# Interface mutations in a minibinder against Cmr5

The target is the CRISPR type III-B/RAMP module-associated protein Cmr5 from Mesotoga.

Target sequence: MMPSLNDWAKQRVTSILDKSEKVQKSYKSEIKGLGSMLLQNGLYGTIAYYKVREKDSSKEILDHLRSLLSERMKISDVTEMNPINDLDYIKAQTTVLEAVKWLRRYADILIEGEENG

Starting binder sequence: GLSEDEFIDLIAKFYLRFRKIMAKVAGQPLDKKKVLKKMEGFLALIKKAVGDSPEINDFLRRTLERFKELLAKQ

Predicted complex (target, then binder):
């Protein structure tokens, strides 16, 4: 059974706690801007941004997007930016936008620093 | 994976597609000047995030050039 976006996001952010403090704080900071990035630049623009950036936290964000869309839309690796039809693109973007709300919430709850430091 | 030229082409194509979808959803025609300005802003965001090197500047320049080619055909 596929978990709720709530449970999925909790699981993904929990996995960040196993990373270095630097990665955790950077992930928390980046996730705060992810929704705006999606709205301003779209799903594939956002993916391209994180691919070029190549930070460890950006790789974690890409992994979370890959996990999400593989599980929910059967897109085997969204970070490859393969062509998809307009309906699936809109559904993928909407799915990611909703998931980001939960990722941000759990990052705020589970990851110390940066915002509070 | 993708060659750098393939990646440049992919970014330019998907950014234009994204802007066309957004215009369609808003019930508005594609505003080429506004869209170009948004692409320039996106590329500036990338530059700020990854730094100012000859390799990055060349990548961004080529991506903008490809986007302008695609936009001119709209």

All structures and effects described here come from computational prediction, and none is measured.

## Helices 1 and 2 at target M81, Y49, N41 and D86

In trial 1, the binder is changed by L10A/A49S, and a large enhancement of binding is predicted. Binder A49 rests against target Y49 and R53, whereas serine hydrogen bonds to both. On helix 1, shortening L10 leaves only a glancing contact with target M81. The new hydroxyl is a plausible source of the gain, although this trial does not separate the mutations. The variant becomes the parent, the best design so far, on which the next trial builds.

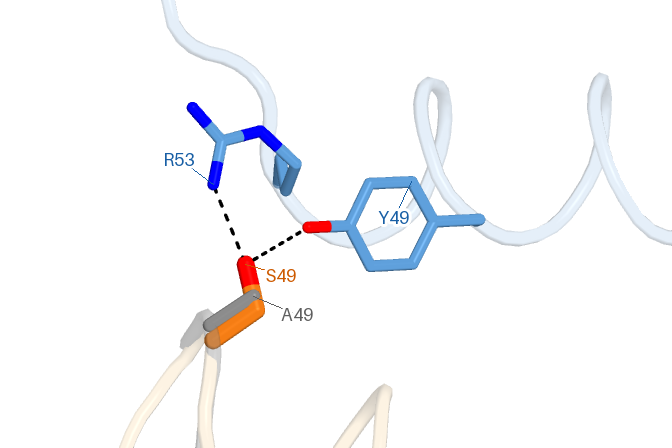
Binder A49S beside target Y49 and R53, with the old side chain in gray, the new one in orange and target residues in blue. Dashes in these pictures mark polar contacts in a single prediction; some don't hold up in repeat predictions, and the text doesn't count them.

Trial 2 tests F42N, which is predicted to be a heavy loss for binding. In the parent, F42 lies against target N41 and G45, where the absence of a glycine side chain probably leaves room for a broad ring. With the smaller, polar asparagine, the binder cannot be placed reliably on the target. The parent is retained.

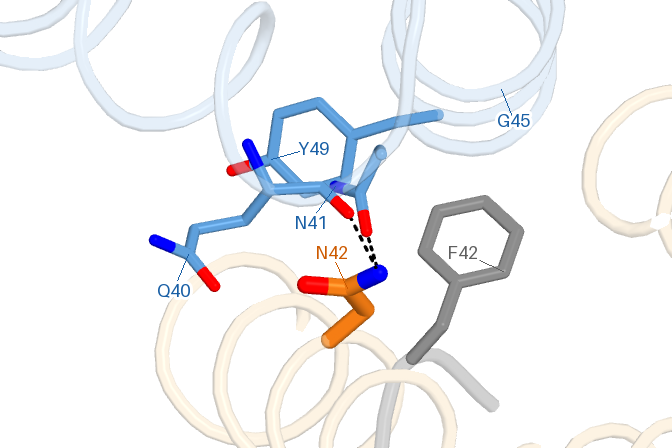
Binder F42N with target Q40, N41, G45 and Y49.

The F7Y/R17Y variant of trial 3 is expected to bind far worse and is set aside. Parent F7 contacts target A48, K51, V52 and M81, while R17 forms a salt bridge with target D86 and hydrogen bonds to the backbone of I84 and N85. The variant has no dependable modelled arrangement, so the loss cannot be assigned to either tyrosine.

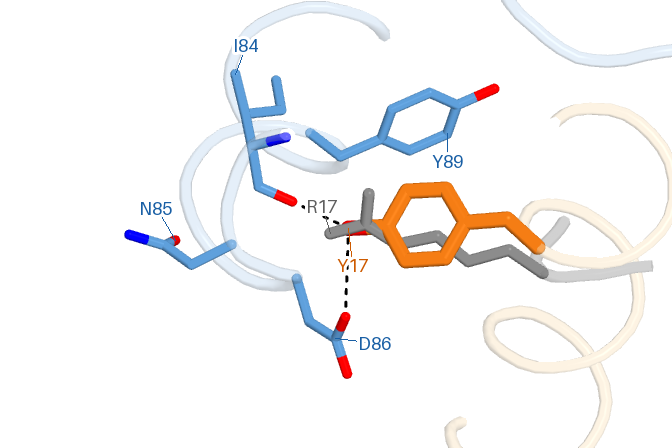
Binder R17Y with target I84, N85, D86 and Y89.

## The surface around target A48 and V52

In trial 4, the I46V variant, set against the parent, is a weaker binder in the prediction. Both side chains touch target V52, so the contacts alone do not explain the difference. Valine is shorter by a carbon and may fill the space less completely. The binder keeps I46.

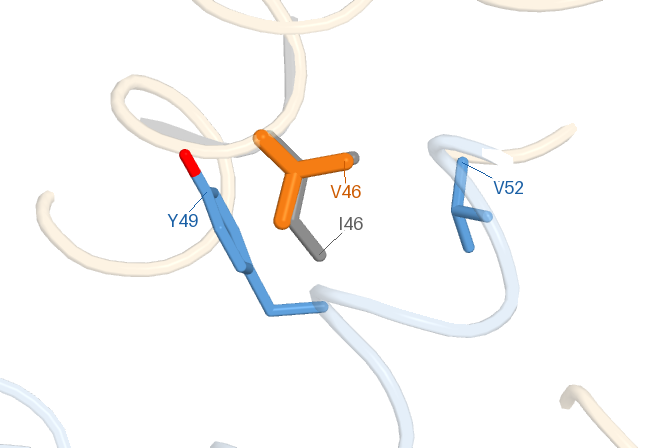
Binder I46V with target Y49 and V52.

Trial 5 introduces F59Y, and the computed result is a large impairment of binding. F59 reaches from binder helix 3 to target V52, but tyrosine makes no consistent target contact. Binder F7, F14 and I46 also lose target K51, P83 and V52, respectively, although binder K24 gains a salt bridge to target D86. The added hydroxyl may be poorly accommodated in nonpolar surroundings, shifting the wider interface. F59 stays.

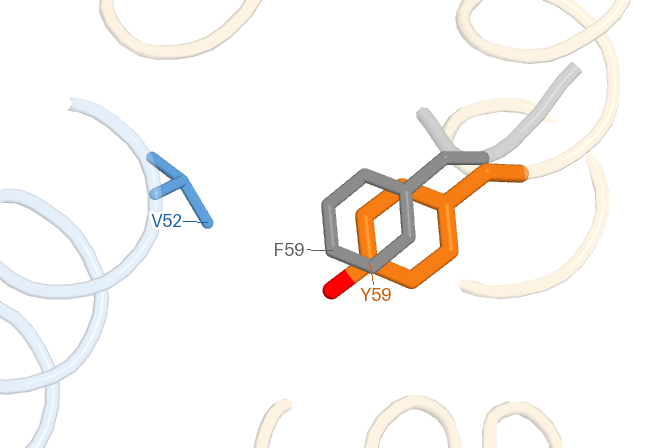
Binder F59Y with target V52.

I11Y, in trial 6, counts as a major setback for predicted binding and is dropped. Binder I11 sits against target A48, a close pairing of aliphatic side chains. With tyrosine, no trustworthy complex emerges, possibly because the long ring and its hydroxyl do not fit against the target helix.

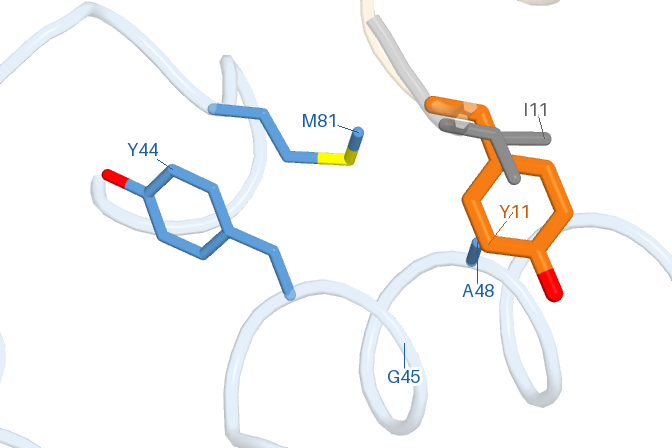
Binder I11Y with target Y44, G45, A48 and M81.

## Helix 1 along the target loop from M81 to N85

The F14H variant of trial 7 is predicted to bind far better. Binder F14 contacts target Y44 and P83. Histidine keeps Y44, exchanges P83 for M81 and hydrogen bonds to the M81 backbone. Its smaller size, its polar ring nitrogens or both may suit the edge of this loop. H14 is carried forward.

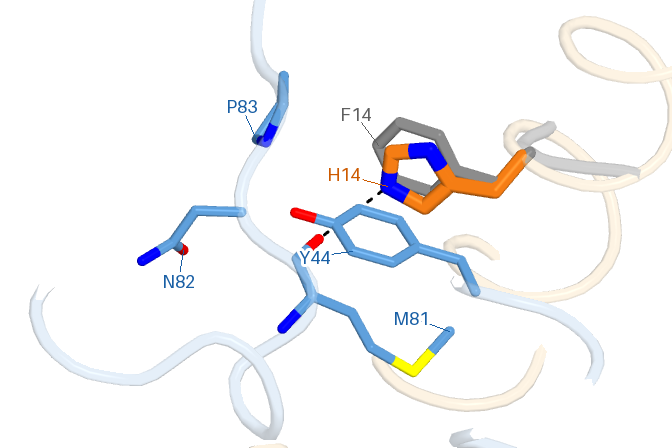
Binder F14H with target Y44, M81, N82 and P83.

Compared with the parent, the R17F/F42S variant of trial 8 is modelled as a much weaker binder. Binder F17 lies against target I84, D86 and Y89 but cannot supply arginine's salt bridge or hydrogen bonds. Binder S42 hydrogen bonds to target N41 in place of the ring packing over N41 and G45, and binder Y15 loses its hold on N41. Either mutation could be responsible, and neither is kept.

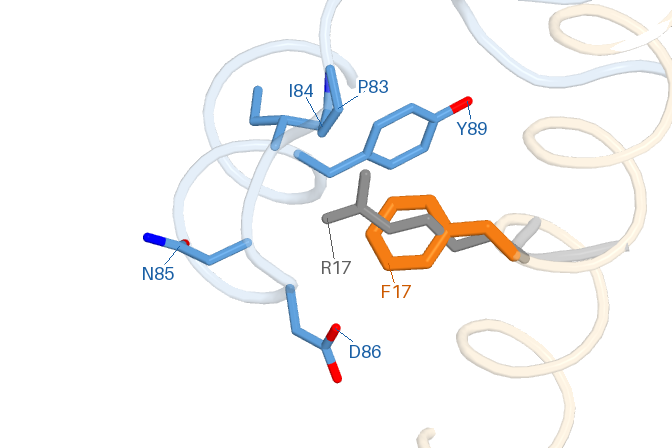
Binder R17F with target P83, I84, N85, D86 and Y89.

In trial 9, the binder is changed by R17Q, and enhanced binding is predicted. Glutamine retains the hydrogen bond to the target I84 backbone and the contact with Y89, gives up N85, and replaces the D86 salt bridge with a hydrogen bond. Binder H14 meanwhile switches its backbone partner from target M81 to N82. A shorter, neutral donor appears to serve this site well without a positive charge. This variant becomes the parent.

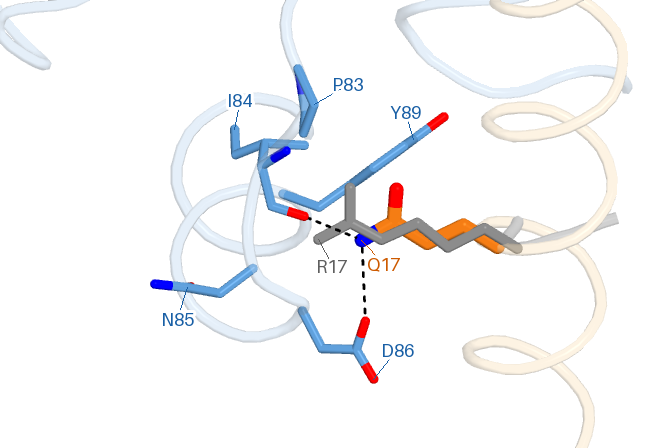
Binder R17Q with target P83, I84, N85, D86 and Y89.

H14L/Y15F, in trial 10, is best called neutral for predicted binding. Binder L14 still contacts target Y44 and M81 but cannot hydrogen bond to N82. Binder F15 covers target N41 as tyrosine does, while binder F18 loses target Q40. Unless the mutations offset each other, neither the histidine hydrogen bond nor the tyrosine hydroxyl seems essential. The parent is unchanged.

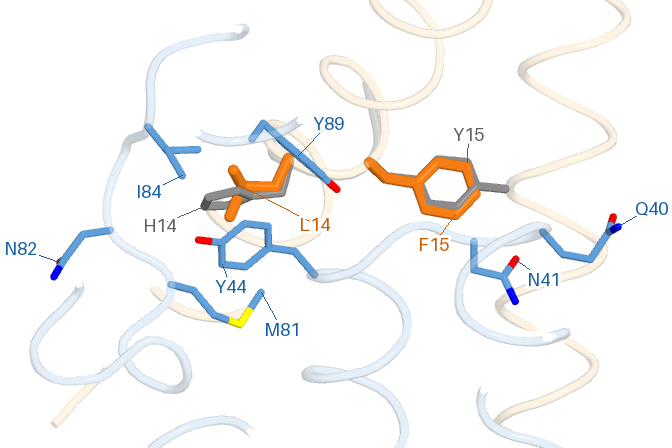
Binder H14L/Y15F with target Q40, N41, Y44, M81, N82, I84 and Y89.

## The binder's amino-terminal end near target E80

The G1K variant of trial 11 is expected to bind about as well as the parent and is not adopted. Binder G1 only grazes target E80, and lysine finds no lasting partner despite its complementary charge, perhaps because the chain end is mobile.

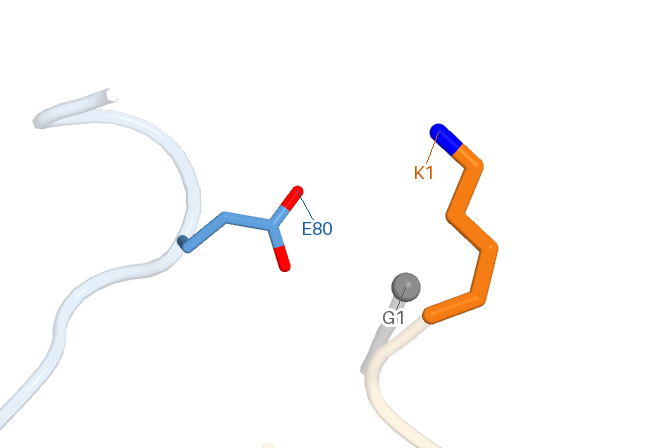
Binder G1K with target E80.

In trial 12, the F7W/A10F variant is computed to be a weaker binder than the parent. Binder W7 keeps target A48 and K51 but trades V52 and M81 for T79. Binder F10 extends beyond alanine's partner, target M81, to Y44, A48, T79 and E80, and binder L2, E6 and K13 also gain contacts. However, binder H14 loses target M81 and its bond to N82, and binder I46 loses target V52. The added bulk seems to displace more useful interactions, and the pair is discarded.

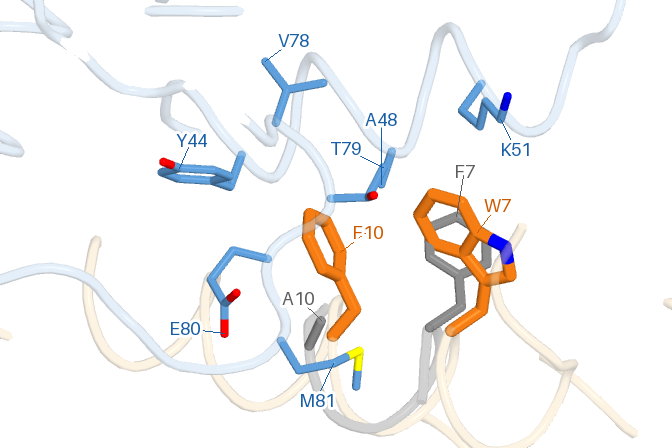
Binder F7W/A10F with target Y44, A48, K51, V78, T79, E80 and M81.

## Side chains facing target Y49 and M81

Trial 13 introduces L45M, with no net effect on predicted binding. Methionine contacts target M37 and Y49 just as leucine does, suggesting that either medium-sized hydrophobic side chain suffices. The parent keeps L45.

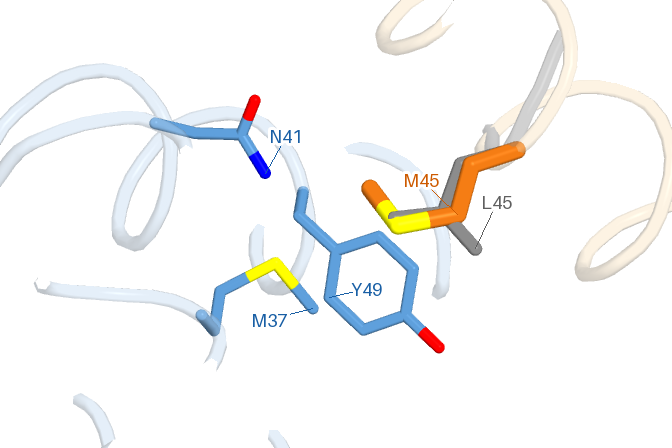
Binder L45M with target M37, N41 and Y49.

A10L, in trial 14, rates as neutral for modelled binding, and A10 is retained. Both residues touch target M81. Because restoring the starting leucine has no evident cost, the gain in trial 1 probably comes mainly from A49S, although the parent now also differs at positions 14 and 17.

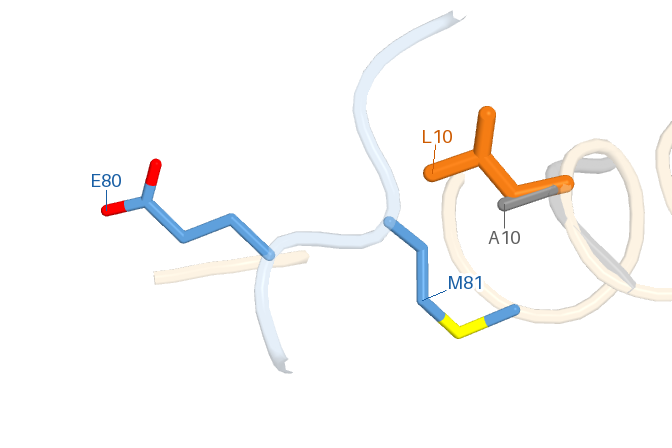
Binder A10L with target E80 and M81.

The S49D variant of trial 15 is predicted to bind about equally well. Like serine, aspartate rests against target Y49 and hydrogen bonds to it, while the bond to target R53 now involves the backbone. No salt bridge appears, which may be why the charge adds nothing. Binder S49 stays.

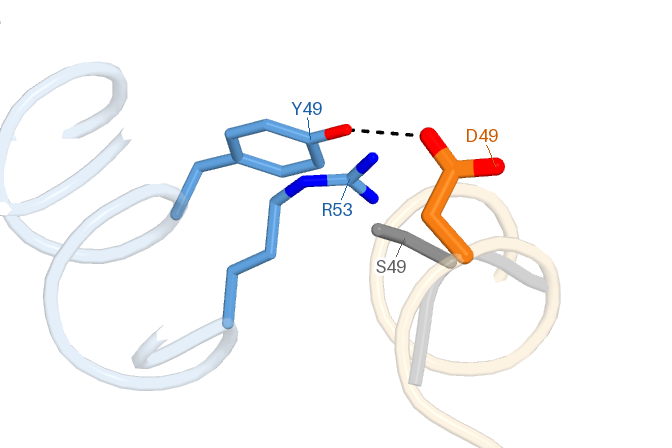
Binder S49D with target Y49 and R53.

## The region around target Y89 and Y44

Set against the parent, the I21K variant of trial 16 is a weaker binder by prediction. Binder I21 lies against target D86, Y89 and I90. Lysine gains a salt bridge to D86 but loses I90. Binder Q17 also loses its hydrogen bonds to target I84 and D86, and the H14 bond moves from target N82 to M81. Lysine may compete with glutamine for D86 while covering less nonpolar surface. The binder keeps I21.

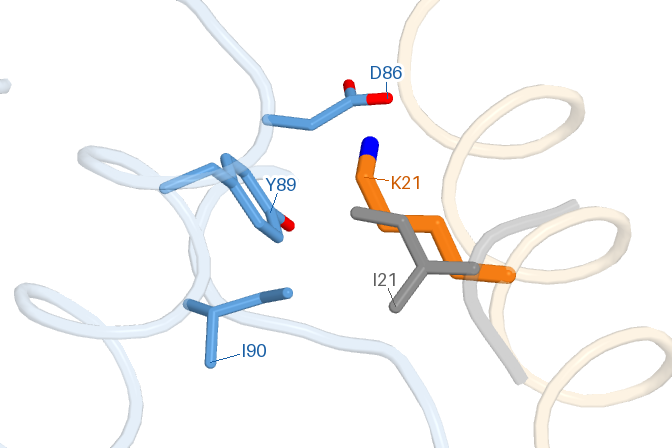
Binder I21K with target D86, Y89 and I90.

In trial 17, the binder is changed by F18W, and no net change in binding is computed. Binder F18 contacts target Q40, N41, G42 and Y89. Tryptophan hydrogen bonds to the Q40 backbone, keeps the other partners and reaches target Q93. The site apparently has room for a larger ring without rewarding it, and F18 is retained.

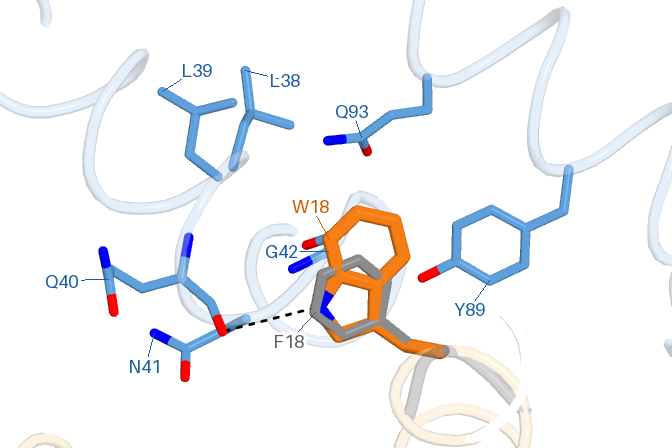
Binder F18W with target L38, L39, Q40, N41, G42, Y89 and Q93.

H14I/T63V, in trial 18, amounts to a large loss for predicted binding and is rejected. Binder I14 keeps target Y44 and M81 but lacks the bond to N82, and binder position 63 has no persistent target contact before or after. Leucine at position 14 shows the same contacts in a neutral variant, so they do not explain the loss. The β-branched shape of isoleucine or an effect of V63 within the binder could be responsible.

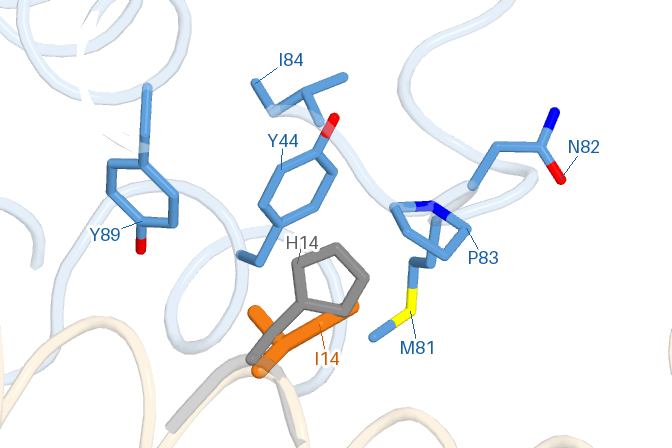
Binder H14I with target Y44, M81, N82, P83, I84 and Y89.

## The interface as a whole

The best design is the variant from trial 9, which carries L10A/F14H/R17Q/A49S. It is predicted to bind far better than the starting binder, and its interface is modelled with confidence.

Final binder sequence: GLSEDEFIDAIAKHYLQFRKIMAKVAGQPLDKKKVLKKMEGFLALIKKSVGDSPEINDFLRRTLERFKELLAKQ

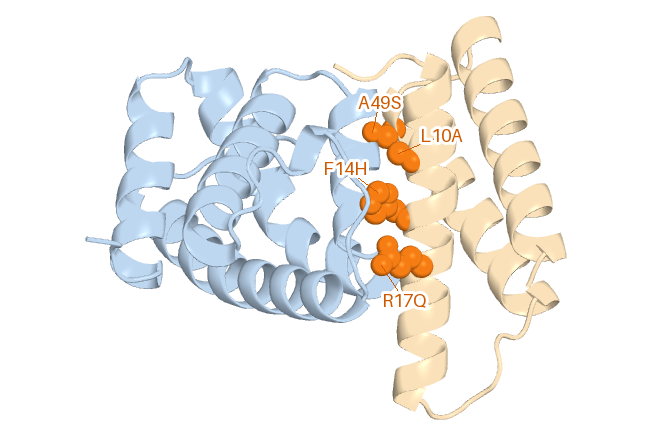
The whole final complex, with the target in pale blue, the binder in pale orange and side chains that differ from the start as orange spheres.

The predictions favor a closely fitted hydrophobic surface, with binder F7, I11, I46 and F59 around target A48 and V52, binder F42 over target N41 and G45, and binder I21 against target Y89 and I90. Along the target loop they favor histidine at binder position 14, where leucine is also tolerated alongside Y15F, and glutamine at position 17 to hydrogen bond with target I84 and D86. Binder position 49 appears to suit a small hydrogen-bonding residue, serine or aspartate, facing target Y49 and R53. There is latitude in the binder for alanine or leucine at 10, phenylalanine or tryptophan at 18, and leucine or methionine at 45.

The predictions disfavor tyrosine at binder position 11 or 59, asparagine at 42, valine at 46 and lysine at 21. They also disfavor the pairs F7Y/R17Y, R17F/F42S, F7W/A10F and H14I/T63V, whose individual effects are unresolved. Added bulk or a new salt bridge does not by itself improve predicted binding. The favored designs preserve the nonpolar packing and place compact polar side chains where the target offers hydrogen-bonding partners.